Mutations in a nanobody directed at a DsrE family protein

The target is a DsrE family protein from Alphaproteobacteria: MHESPSQPLLTIVTSKDPQTQLMALILTNAAMQKGAKPRILLCSAAGDLALKAPPASATAPLAPKGMSPQKLLQNLMANGVAVEVCAIYLPNRSLDKAALLDGIGVAMPDAVAEYILLENQKFLNF

The starting nanobody, numbered sequentially rather than by an antibody scheme, is: QVQLQESGGGLVQAGGSLRLSCAASGSVSSKDIMGWYRQAPGKQREFVAISLLGLGLYAGSVKGRFTISRDNAKNTVYLQMNSLEPEDTAVYYCNVLSSDDEYWGQGTQVTVSA

Predicted starting complex, target first:
């Protein structure tokens, strides 16, 4: 096993559109298979992907492969990708943390700022 | 383990003021979210205010009347409630939210009489 510097990638998803959400996750998965170490930050409407009771758009399969945004999100989590909602998501929905899928955390802005300031940090914004 | 101790609730006439306090014991970072929620009889618990790195965020129904503040040295969050209305009557709960954990206080009753 050769030790190489990992390539940090921060994927920020804000869009409510399921095709946009799914494409963000597809590209994150592809980057991971090319050696990136991604993290996913879900803000605003995209935070709904993190809910145990999500909107129908999160679970509706999209052509051609029948994948949904939440299904791919959960597959990425199963492969070790960190997933968090933005710090103001839960308050603005009057939800507590139990509303989130197990394993999804809350992104504290100070910690996110540390990721943002990494010298070789790459970003995907959707 | 974090424990939250609330104080400052009570009975007040409409137009009056109250100041709630919540002291946290245990390992609470100055970077964690501390805040207030409330629950009126027969209603769901609702967001009131949070303090996040010195930024106060408020529910629309309380904006301009309530002010959240935080003393990181004492791990204490405060809610200054001015211009109270009968609709503010509720049990007010202190909340601490970190990346992995969430803690709730026991609640303190605020009653606003006409």
């Amino acid at each position: 096993m050769h030790e190489s510097p990992s390539q940090p990638l921060l994927t920020i998803v804000t869009s409510k559109d399921p095709q946009t959400q799914l494409m963000a996750l597809i590209l994150t998965n592809a980057a991971m298979q090319k050696g990136a170490k991604p993290r996913i930050l879900l803000c605003s409407a995209a935070g709904d992907l993190a809910l145990k009771a999500p909107p129908a758009s999160a679970t509706a399969p999209l052509a051609p492969k029948g994948m949904s945004p939440q299904k791919l999100l959960q597959n990425l989590m199963a492969n070790g990708v960190a997933v968090e909602v933005c710090a103001i998501y839960l308050p603005n929905r009057s939800l507590d943390k139990a509303a989130l899928l197990d394993g999804i955390g809350v992104a504290m802005p100070d910690a996110v700022a540390e990721y943002i300031l990494l010298e070789n940090q790459k970003f995907l914004n959707f | 383990q974090v424990q939250l101790q609330e104080s400052g609730g009570g009975l007040v006439q409409a137009g009056g003021s109250l100041r709630l306090s919540c002291a946290a014991s245990g390992s609470v970072s100055s970077k964690d979210i501390m805040g207030w929620y409330r629950q009126a009889p027969g209603k769901q618990r609702e967001f009131v205010a949070i303090s996040l790195l010195g930024l106060g965020l408020y529910a629309g129904s309380v904006k301009g009347r309530f002010t959240i503040s935080r003393d990181n040295a004492k791990n204490t969050v405060y809610l200054q409630m001015n211009s109270l209305e009968p609709e503010d009557t509720a049990v007010y709960y202190c909340n601490v939210l970190s990346s992995d954990d969430e803690y709730w206080g026991q609640g303190t009753q605020v009653t606003v009489s006409a």

All structures and outcomes described here are computed predictions, not measurements.

The first mutant combines Lys31Gly in the nanobody's CDR1 with Ser99Arg in CDR3. Lys31 forms a salt bridge with the target's Asp110, and Ser99 makes a backbone-to-backbone hydrogen bond with the target's Val106. Predicted binding is improved, and both mutations are kept. Gly31 gives up its salt bridge, but Arg99 retains the backbone bond, lies against the target's Gly105 and pairs with Glu84. The new ion pair plausibly outweighs the nearby positive charge of the target's Arg39, although the two mutations are not separated here.

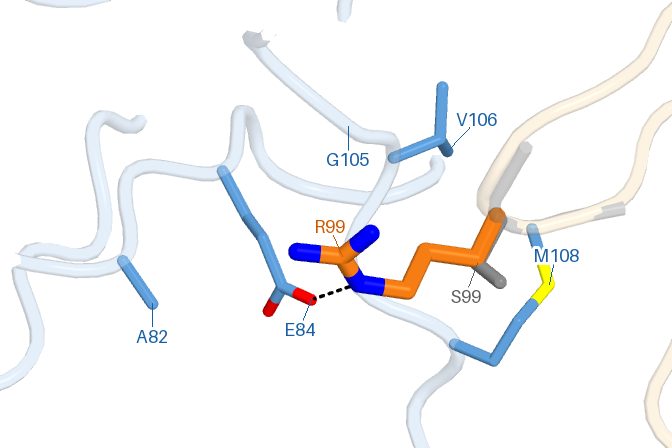
Ser99Arg near the target's Glu84, Gly105 and Val106, with the old side chain gray, the new one orange and target residues blue. The close-ups each come from a single predicted structure, whose polar contacts are dashed; only those that persist from model to model count as bonds in the text.

Leu52Phe and Leu57Phe enlarge two CDR2 side chains. Leu52 rests on the target's Ala87 and Pro109, while Leu57 grazes Ile88. This mutant is a poorer predicted binder than the best design so far. Phe52 keeps only Pro109 and Phe57 finds no lasting partner, so the extra bulk appears to buy no extra packing.

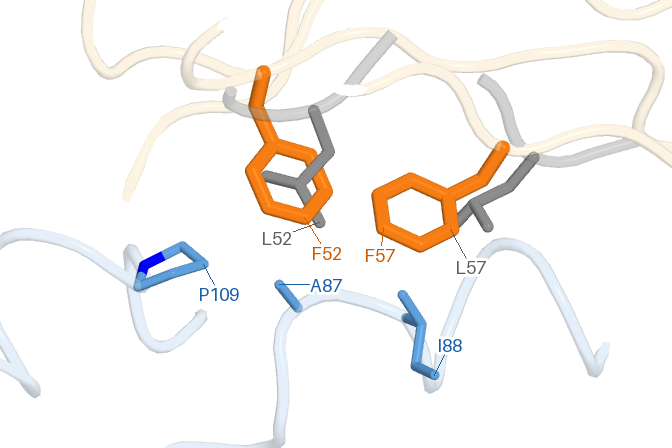
Leu52Phe and Leu57Phe beside the target's Ala87, Ile88 and Pro109.

Gly31Glu and Leu52Tyr replace a glycine that skims the target's Met108 and Asp110, and the leucine on Ala87 and Pro109. Predicted binding is greatly reduced. The complex cannot be modelled reliably, so new contacts are unknown. A carboxylate near Asp110 could be repelled, but the tyrosine may also be responsible.

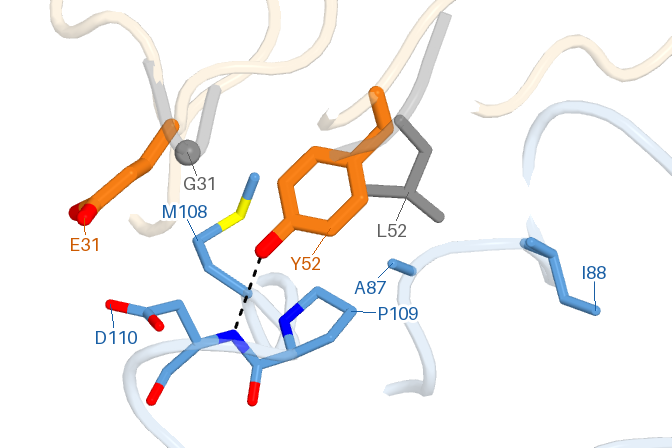
Gly31Glu and Leu52Tyr with the target's Ala87, Met108, Pro109 and Asp110.

Asp32Tyr, Ile50Thr, Leu97Ile and Glu102Gln span all three CDRs. Asp32 brushes the target's Met108, Ile50 sits on Pro91, and Leu97 meets Lys97 and Val106. Glu102 bonds to the backbone of the target's Lys97 but lies close to the like-charged Asp96. The mutant comes out ahead in the prediction, and all four mutations are carried forward.

Gln102 keeps the backbone bond and adds a hydrogen bond to Asp96. Tyr32 and Thr50 touch the same partners as their predecessors, and Ile97 retains Val106. In the framework, Arg45 loses its salt bridge to Asp96, while Tyr37 settles against the target's Leu95 and Asp96 and bonds to the Leu95 backbone. Replacing a repelled carboxylate with a hydrogen-bonding amide is an attractive explanation, though no single mutation can be credited.

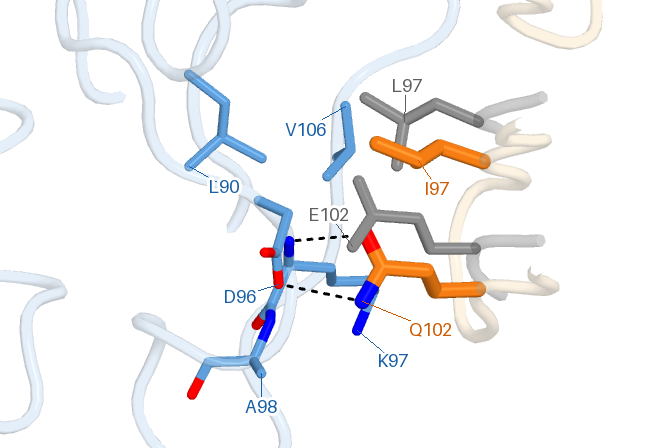
Glu102Gln and Leu97Ile near the target's Asp96, Lys97 and Val106.

Ser98Ile and Arg99Trp make CDR3 more hydrophobic. Ser98 lightly touches the target's Lys97, Val106 and Met108, and Arg99 pairs with Glu84. Predicted affinity is much lower, with no trustworthy model of the complex. Tryptophan cannot form the salt bridge, and a branched residue at 98 may also disturb the loop.

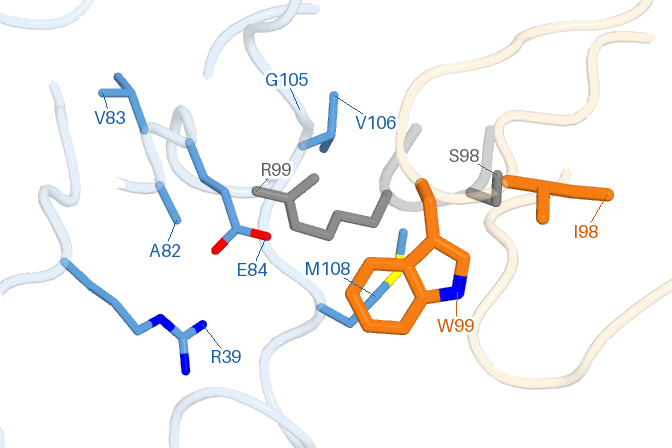
Ser98Ile and Arg99Trp near the target's Arg39, Glu84, Val106 and Met108.

Arg99Ser alone restores the original residue in place of the arginine that contacts the target's Glu84, Gly105 and Val106. Predicted binding is reduced. Serine preserves the backbone bond to Val106 but loses the salt bridge and packing. This isolates the arginine side chain, whose reach and charge appear worth having despite the neighboring Arg39 on the target.

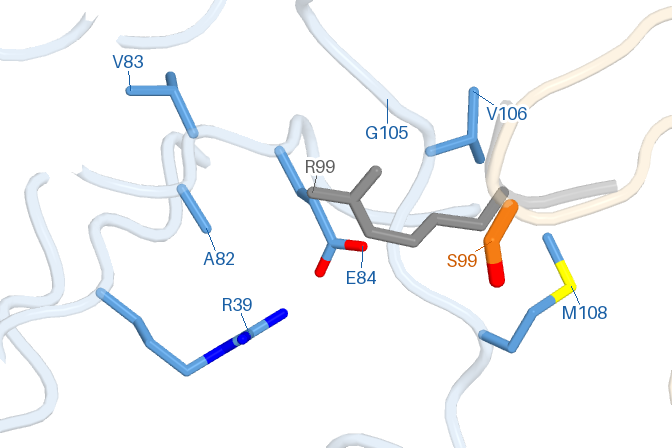
Arg99Ser with the target's Arg39, Glu84, Gly105 and Val106.

Ile33Leu moves the branch point of a CDR1 side chain that lies against the target's Ala87 and Met108. The mutation is predicted to stabilize the complex and joins the best design so far. Leu33 itself only grazes the target's Ala87, Pro91 and Val106, but the adjacent Tyr32 now rests firmly on Met108. The benefit may therefore be indirect, with leucine letting its neighbor seat better.

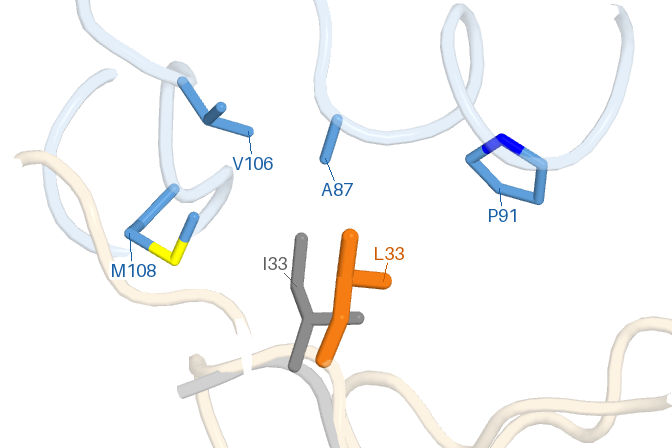
Ile33Leu among the target's Ala87, Pro91, Val106 and Met108.

Leu33Tyr puts an aromatic ring at the same position, where leucine lightly touches the target's Ala87, Pro91 and Val106. It comes out behind in the prediction. Tyr33 presses against Ala87 and hydrogen-bonds to its backbone, yet the nanobody's Tyr32 loses its packing with Met108. A residue can gain contacts of its own while apparently costing the interface more next door.

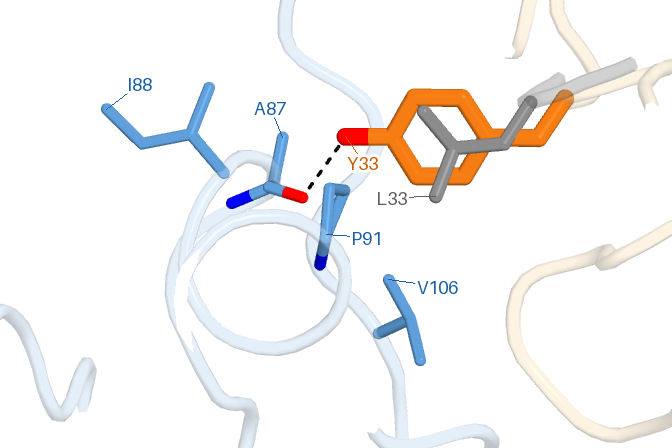
Leu33Tyr near the target's Ala87, Ile88, Pro91 and Val106.

Tyr32Pro, Leu52Pro, Ser98Ile and Asp100Asn are made together. Tyr32 covers the target's Met108, Leu52 meets Pro109, Ser98 lies at the edge of contact, and Asp100 has a backbone hydrogen bond with the target's Lys97. The result is a far poorer predicted binder. Asn100 keeps that bond and Leu33 picks up Met108, but Pro32 and Ile98 have no stable partners, Pro52 merely brushes the target's Ile88, and Leu53 leaves Asp110. The prolines may reshape CDR1 and CDR2 as well as removing useful side chains.

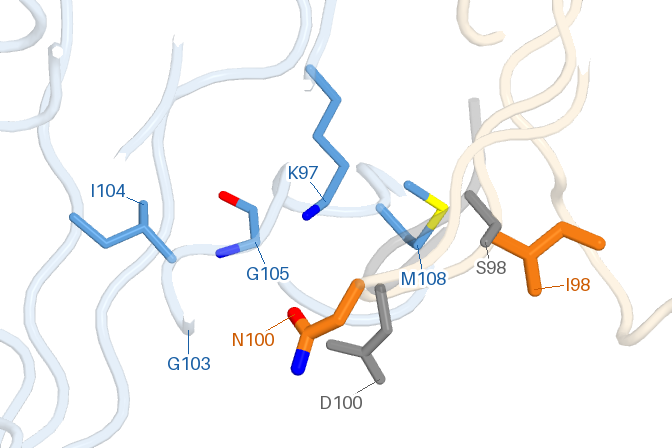
Asp100Asn and Ser98Ile near the target's Lys97, Gly105 and Met108.

Tyr32Gly, Leu52Asn, Arg99Lys and Asp100Pro alter residues that engage the target's Met108, Pro109, Glu84 and Lys97, respectively. These mutations are predicted to destabilize the complex severely, and no dependable binding arrangement emerges. Lysine preserves the charge at 99, but glycine and asparagine remove nonpolar surface and proline constrains the backbone. Their separate costs cannot be assigned.

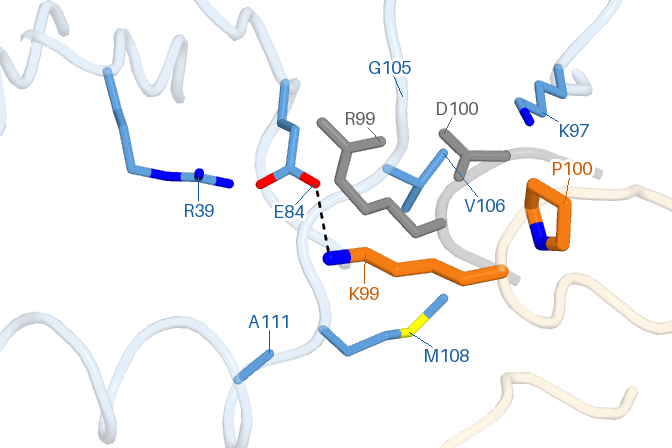
Arg99Lys and Asp100Pro near the target's Glu84, Lys97 and Val106.

Leu52Ala accompanies Ser98Arg, Asp100Asn and Asp101Phe. Leu52 rests on the target's Pro109, Asp100 bonds with the target's Lys97, and Ser98 and Asp101 make only glancing contact there. Predicted binding falls sharply. Ala52 and Arg98 hold on to nothing, Asn100 loses the backbone bond, and Phe101 stays peripheral. Leu57 gains the target's Pro91, but this seems small compensation for loosening both CDR2 and CDR3.

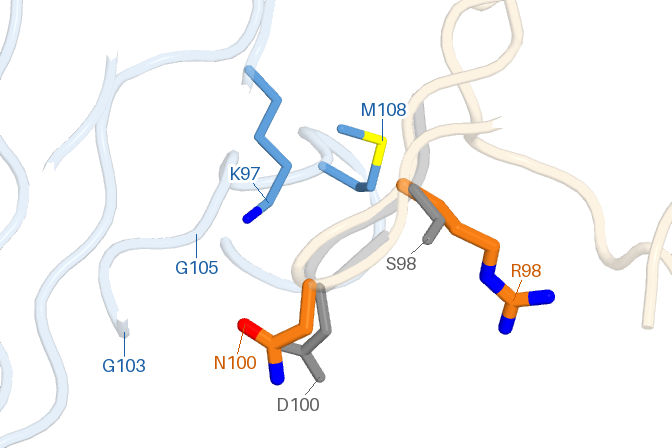
Asp100Asn and Ser98Arg with the target's Lys97, Gly103, Gly105 and Met108.

Leu52Met and Ile97Tyr change the side chains lying on the target's Pro109 and Val106. The mutant comes out far behind in the prediction. Met52 keeps Pro109 and adds Ile88, while Tyr97 trades Val106 for the target's Leu90, Lys97 and a bond to the Leu95 backbone. Around them, Tyr32 yields Met108 to Leu33, Tyr37 loses Asp96, and the backbone bond with Lys97 shifts from Asp100 to Arg99. The large ring may be pushing CDR3 out of position.

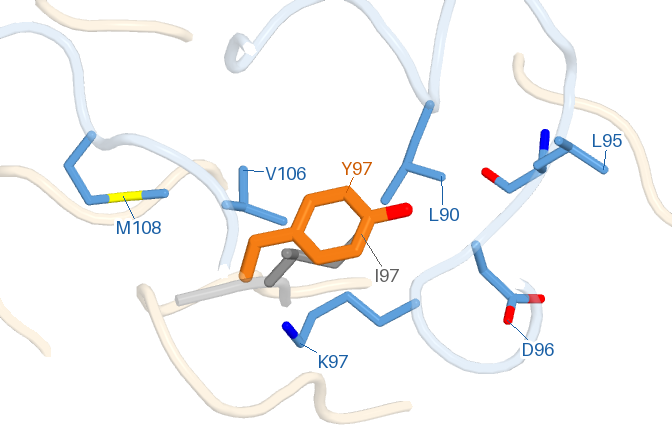
Ile97Tyr among the target's Leu90, Leu95, Lys97 and Val106.

Gly31Trp and Leu53Asp act on the same patch of the target, Pro109 and Asp110, which Gly31 skims and Leu53 covers. Predicted binding is essentially unchanged, and the mutations are not adopted. Trp31 now lies against both residues, while Asp53 has no persistent contact. One loop may simply be making up for what the other gives away.

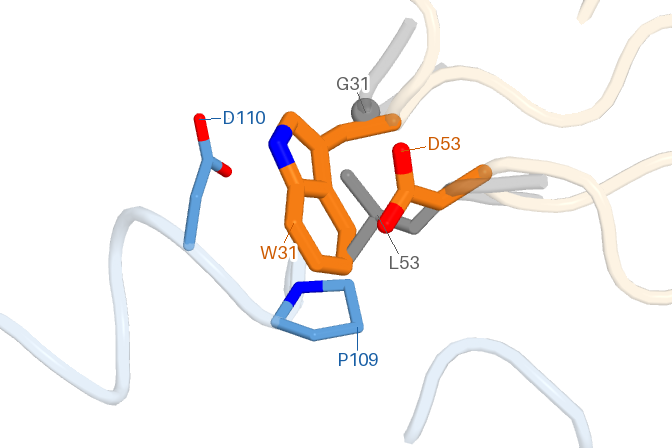
Gly31Trp and Leu53Asp beside the target's Pro109 and Asp110.

Gly31Phe, Leu52Phe, Leu57Ile and Asp100Tyr come next. Gly31 and Leu52 lie by the target's Pro109, Leu57 meets Ile88, and Asp100 bonds with the target's Lys97. Predicted affinity is lower. Phe31 covers Pro109 and Asp110, Phe52 adds Ala87 and Ile88, Ile57 adds Pro91, and Tyr100 lies on Gly105. However, the backbone bond at 100 disappears, as does one between the framework's Phe47 and the target's Ser94, and Leu53 leaves Asp110. The added packing seems not to repay these losses.

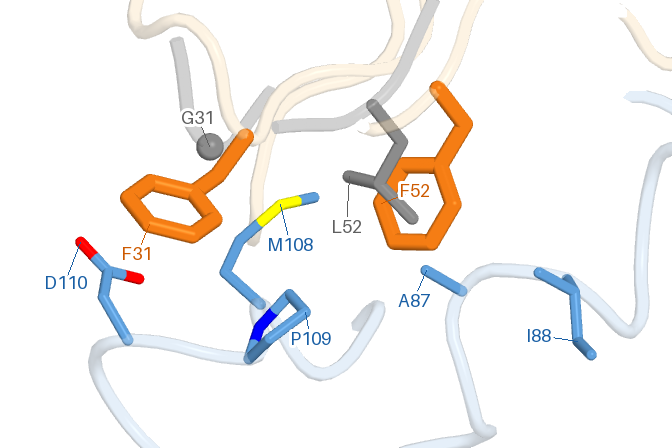
Leu52Phe and Gly31Phe near the target's Ala87, Ile88, Pro109 and Asp110.

Leu52Phe is then paired with Asp101Phe, replacing the leucine on the target's Pro109 and an aspartate that grazes the target's Lys97. The mutant comes out about level in the prediction and is not kept. Phe52 touches Ile88 as well as Pro109, Phe101 remains marginal, and Leu33 and Leu57 gain contact with the target's Ala87 and Pro91, respectively. Phenylalanine thus appears tolerable at 52, suggesting that its companion mutations contributed to the earlier setbacks.

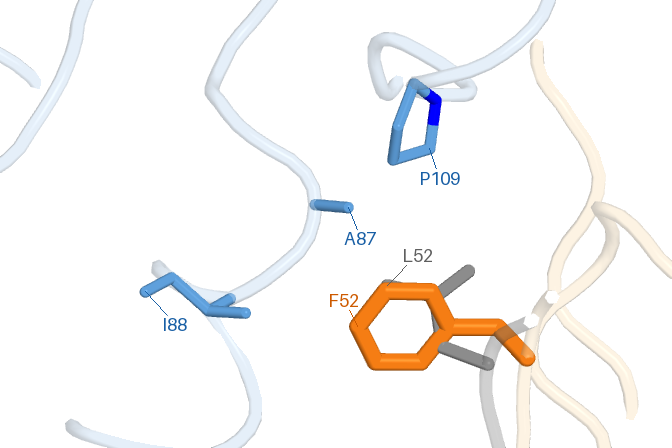
Leu52Phe with the target's Ala87, Ile88 and Pro109.

Leu33Asp and Ile97Phe change two residues near the target's Val106, which Ile97 rests on and Leu33 brushes along with Ala87 and Pro91. Predicted binding is strongly reduced. Asp33 only grazes the target's Met108, and Phe97 contacts both Val106 and Met108. As with Tyr97, Tyr32 loses Met108 and the backbone bond with the target's Lys97 moves from Asp100 to Arg99. This recurrence suggests that a ring at 97 crowds the site, though a charge at 33 among nonpolar residues could be costly too.

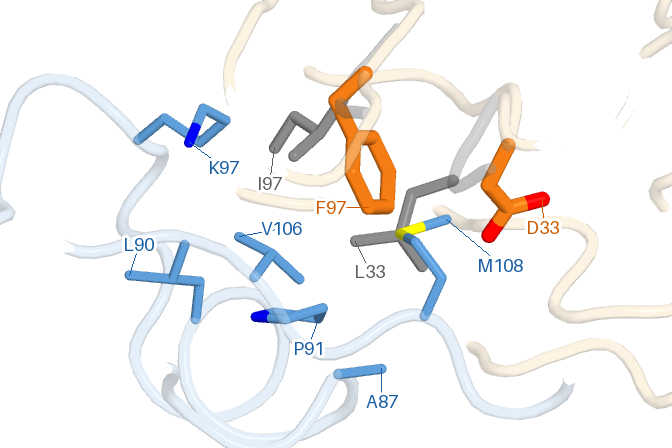
Leu33Asp and Ile97Phe near the target's Ala87, Pro91, Val106 and Met108.

Leu53Phe and Gln102Tyr replace the leucine on the target's Pro109 and Asp110, and the glutamine bonded to Asp96 and the backbone of Lys97. Predicted affinity is far lower, and the placement of the nanobody becomes uncertain. Loss of the glutamine's hydrogen bonds is a plausible cause, but the ring at 53 cannot be ruled out.

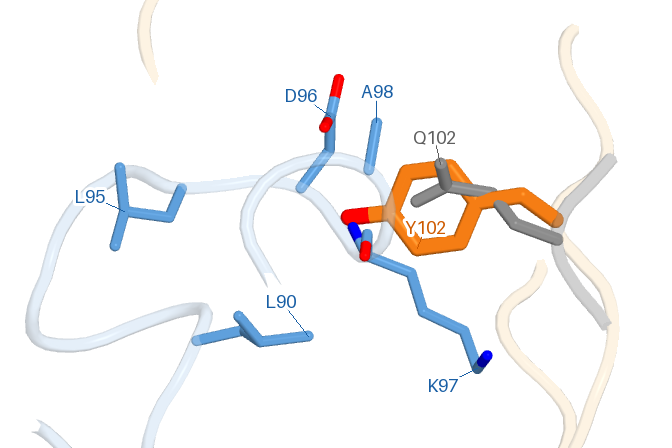
Gln102Tyr near the target's Leu95, Asp96, Lys97 and Ala98.

Ser29Arg lengthens a CDR1 residue that only just reaches the target's Asp110. Predicted binding stays about the same, so serine is retained. Arg29 forms a salt bridge with Asp110, and Leu52 gains contact with the target's Ala87. The contacts do not explain the lack of benefit, although an ion pair exposed to water often contributes little.

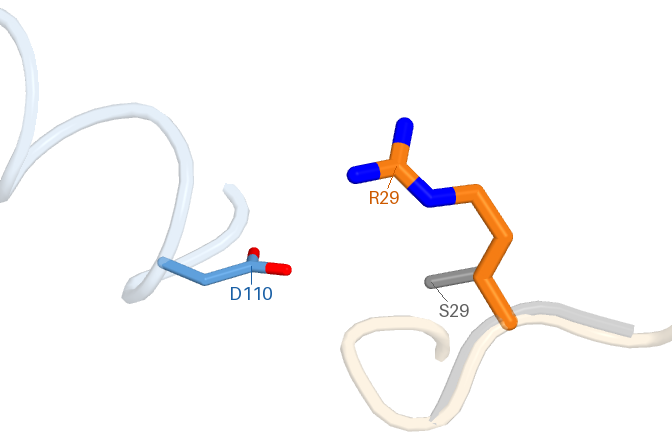
Ser29Arg beside the target's Asp110.

The best design overall is the one completed by Ile33Leu, which also carries Lys31Gly, Asp32Tyr, Ile50Thr, Leu97Ile, Ser99Arg and Glu102Gln. It is a far better predicted binder than the starting nanobody, and its interface is modelled with confidence. Its sequence is: QVQLQESGGGLVQAGGSLRLSCAASGSVSSGYLMGWYRQAPGKQREFVATSLLGLGLYAGSVKGRFTISRDNAKNTVYLQMNSLEPEDTAVYYCNVISRDDQYWGQGTQVTVSA

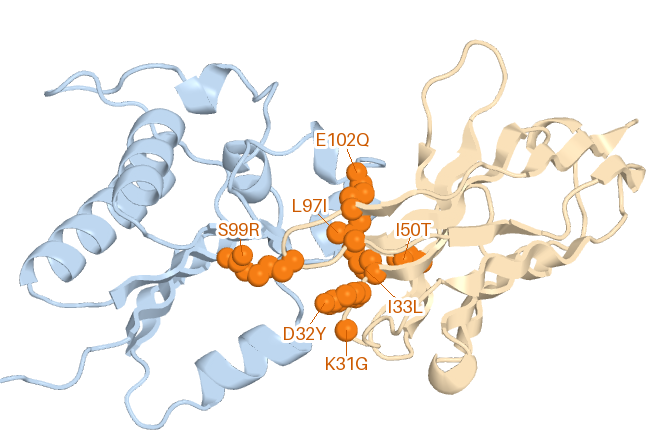
The final complex, with the target pale blue, the nanobody pale orange and side chains that differ from the start shown as orange spheres.

On this target, the predictions favor a CDR3 held by specific polar contacts. Arginine at 99 pairs with the target's Glu84 while its backbone bonds to Val106, and residue 100 has a backbone bond with the target's Lys97. The favored design also has a neutral amide at 102, bonded to Asp96 and the Lys97 backbone. The framework's Tyr37, Phe47 and Trp104, never mutated here, complete this side against the target's Pro91, Ser94, Leu95 and Asp96.

Elsewhere the predictions favor moderately sized nonpolar side chains: isoleucine at 97 on the target's Val106, leucines at 52 and 53 on Pro109, leucine at 57 on Ile88, and leucine at 33, which appears to let Tyr32 rest on Met108. They argue against tyrosine at 33 and loss of the arginine at 99. With less certainty, since these came in combination, they also disfavor rings at 97 or 102, large residues at 98, prolines in the contacting loops, and small or polar residues at 52. Extra contacts around the target's Asp110 bring no clear predicted gain, and new packing is best judged by what it displaces.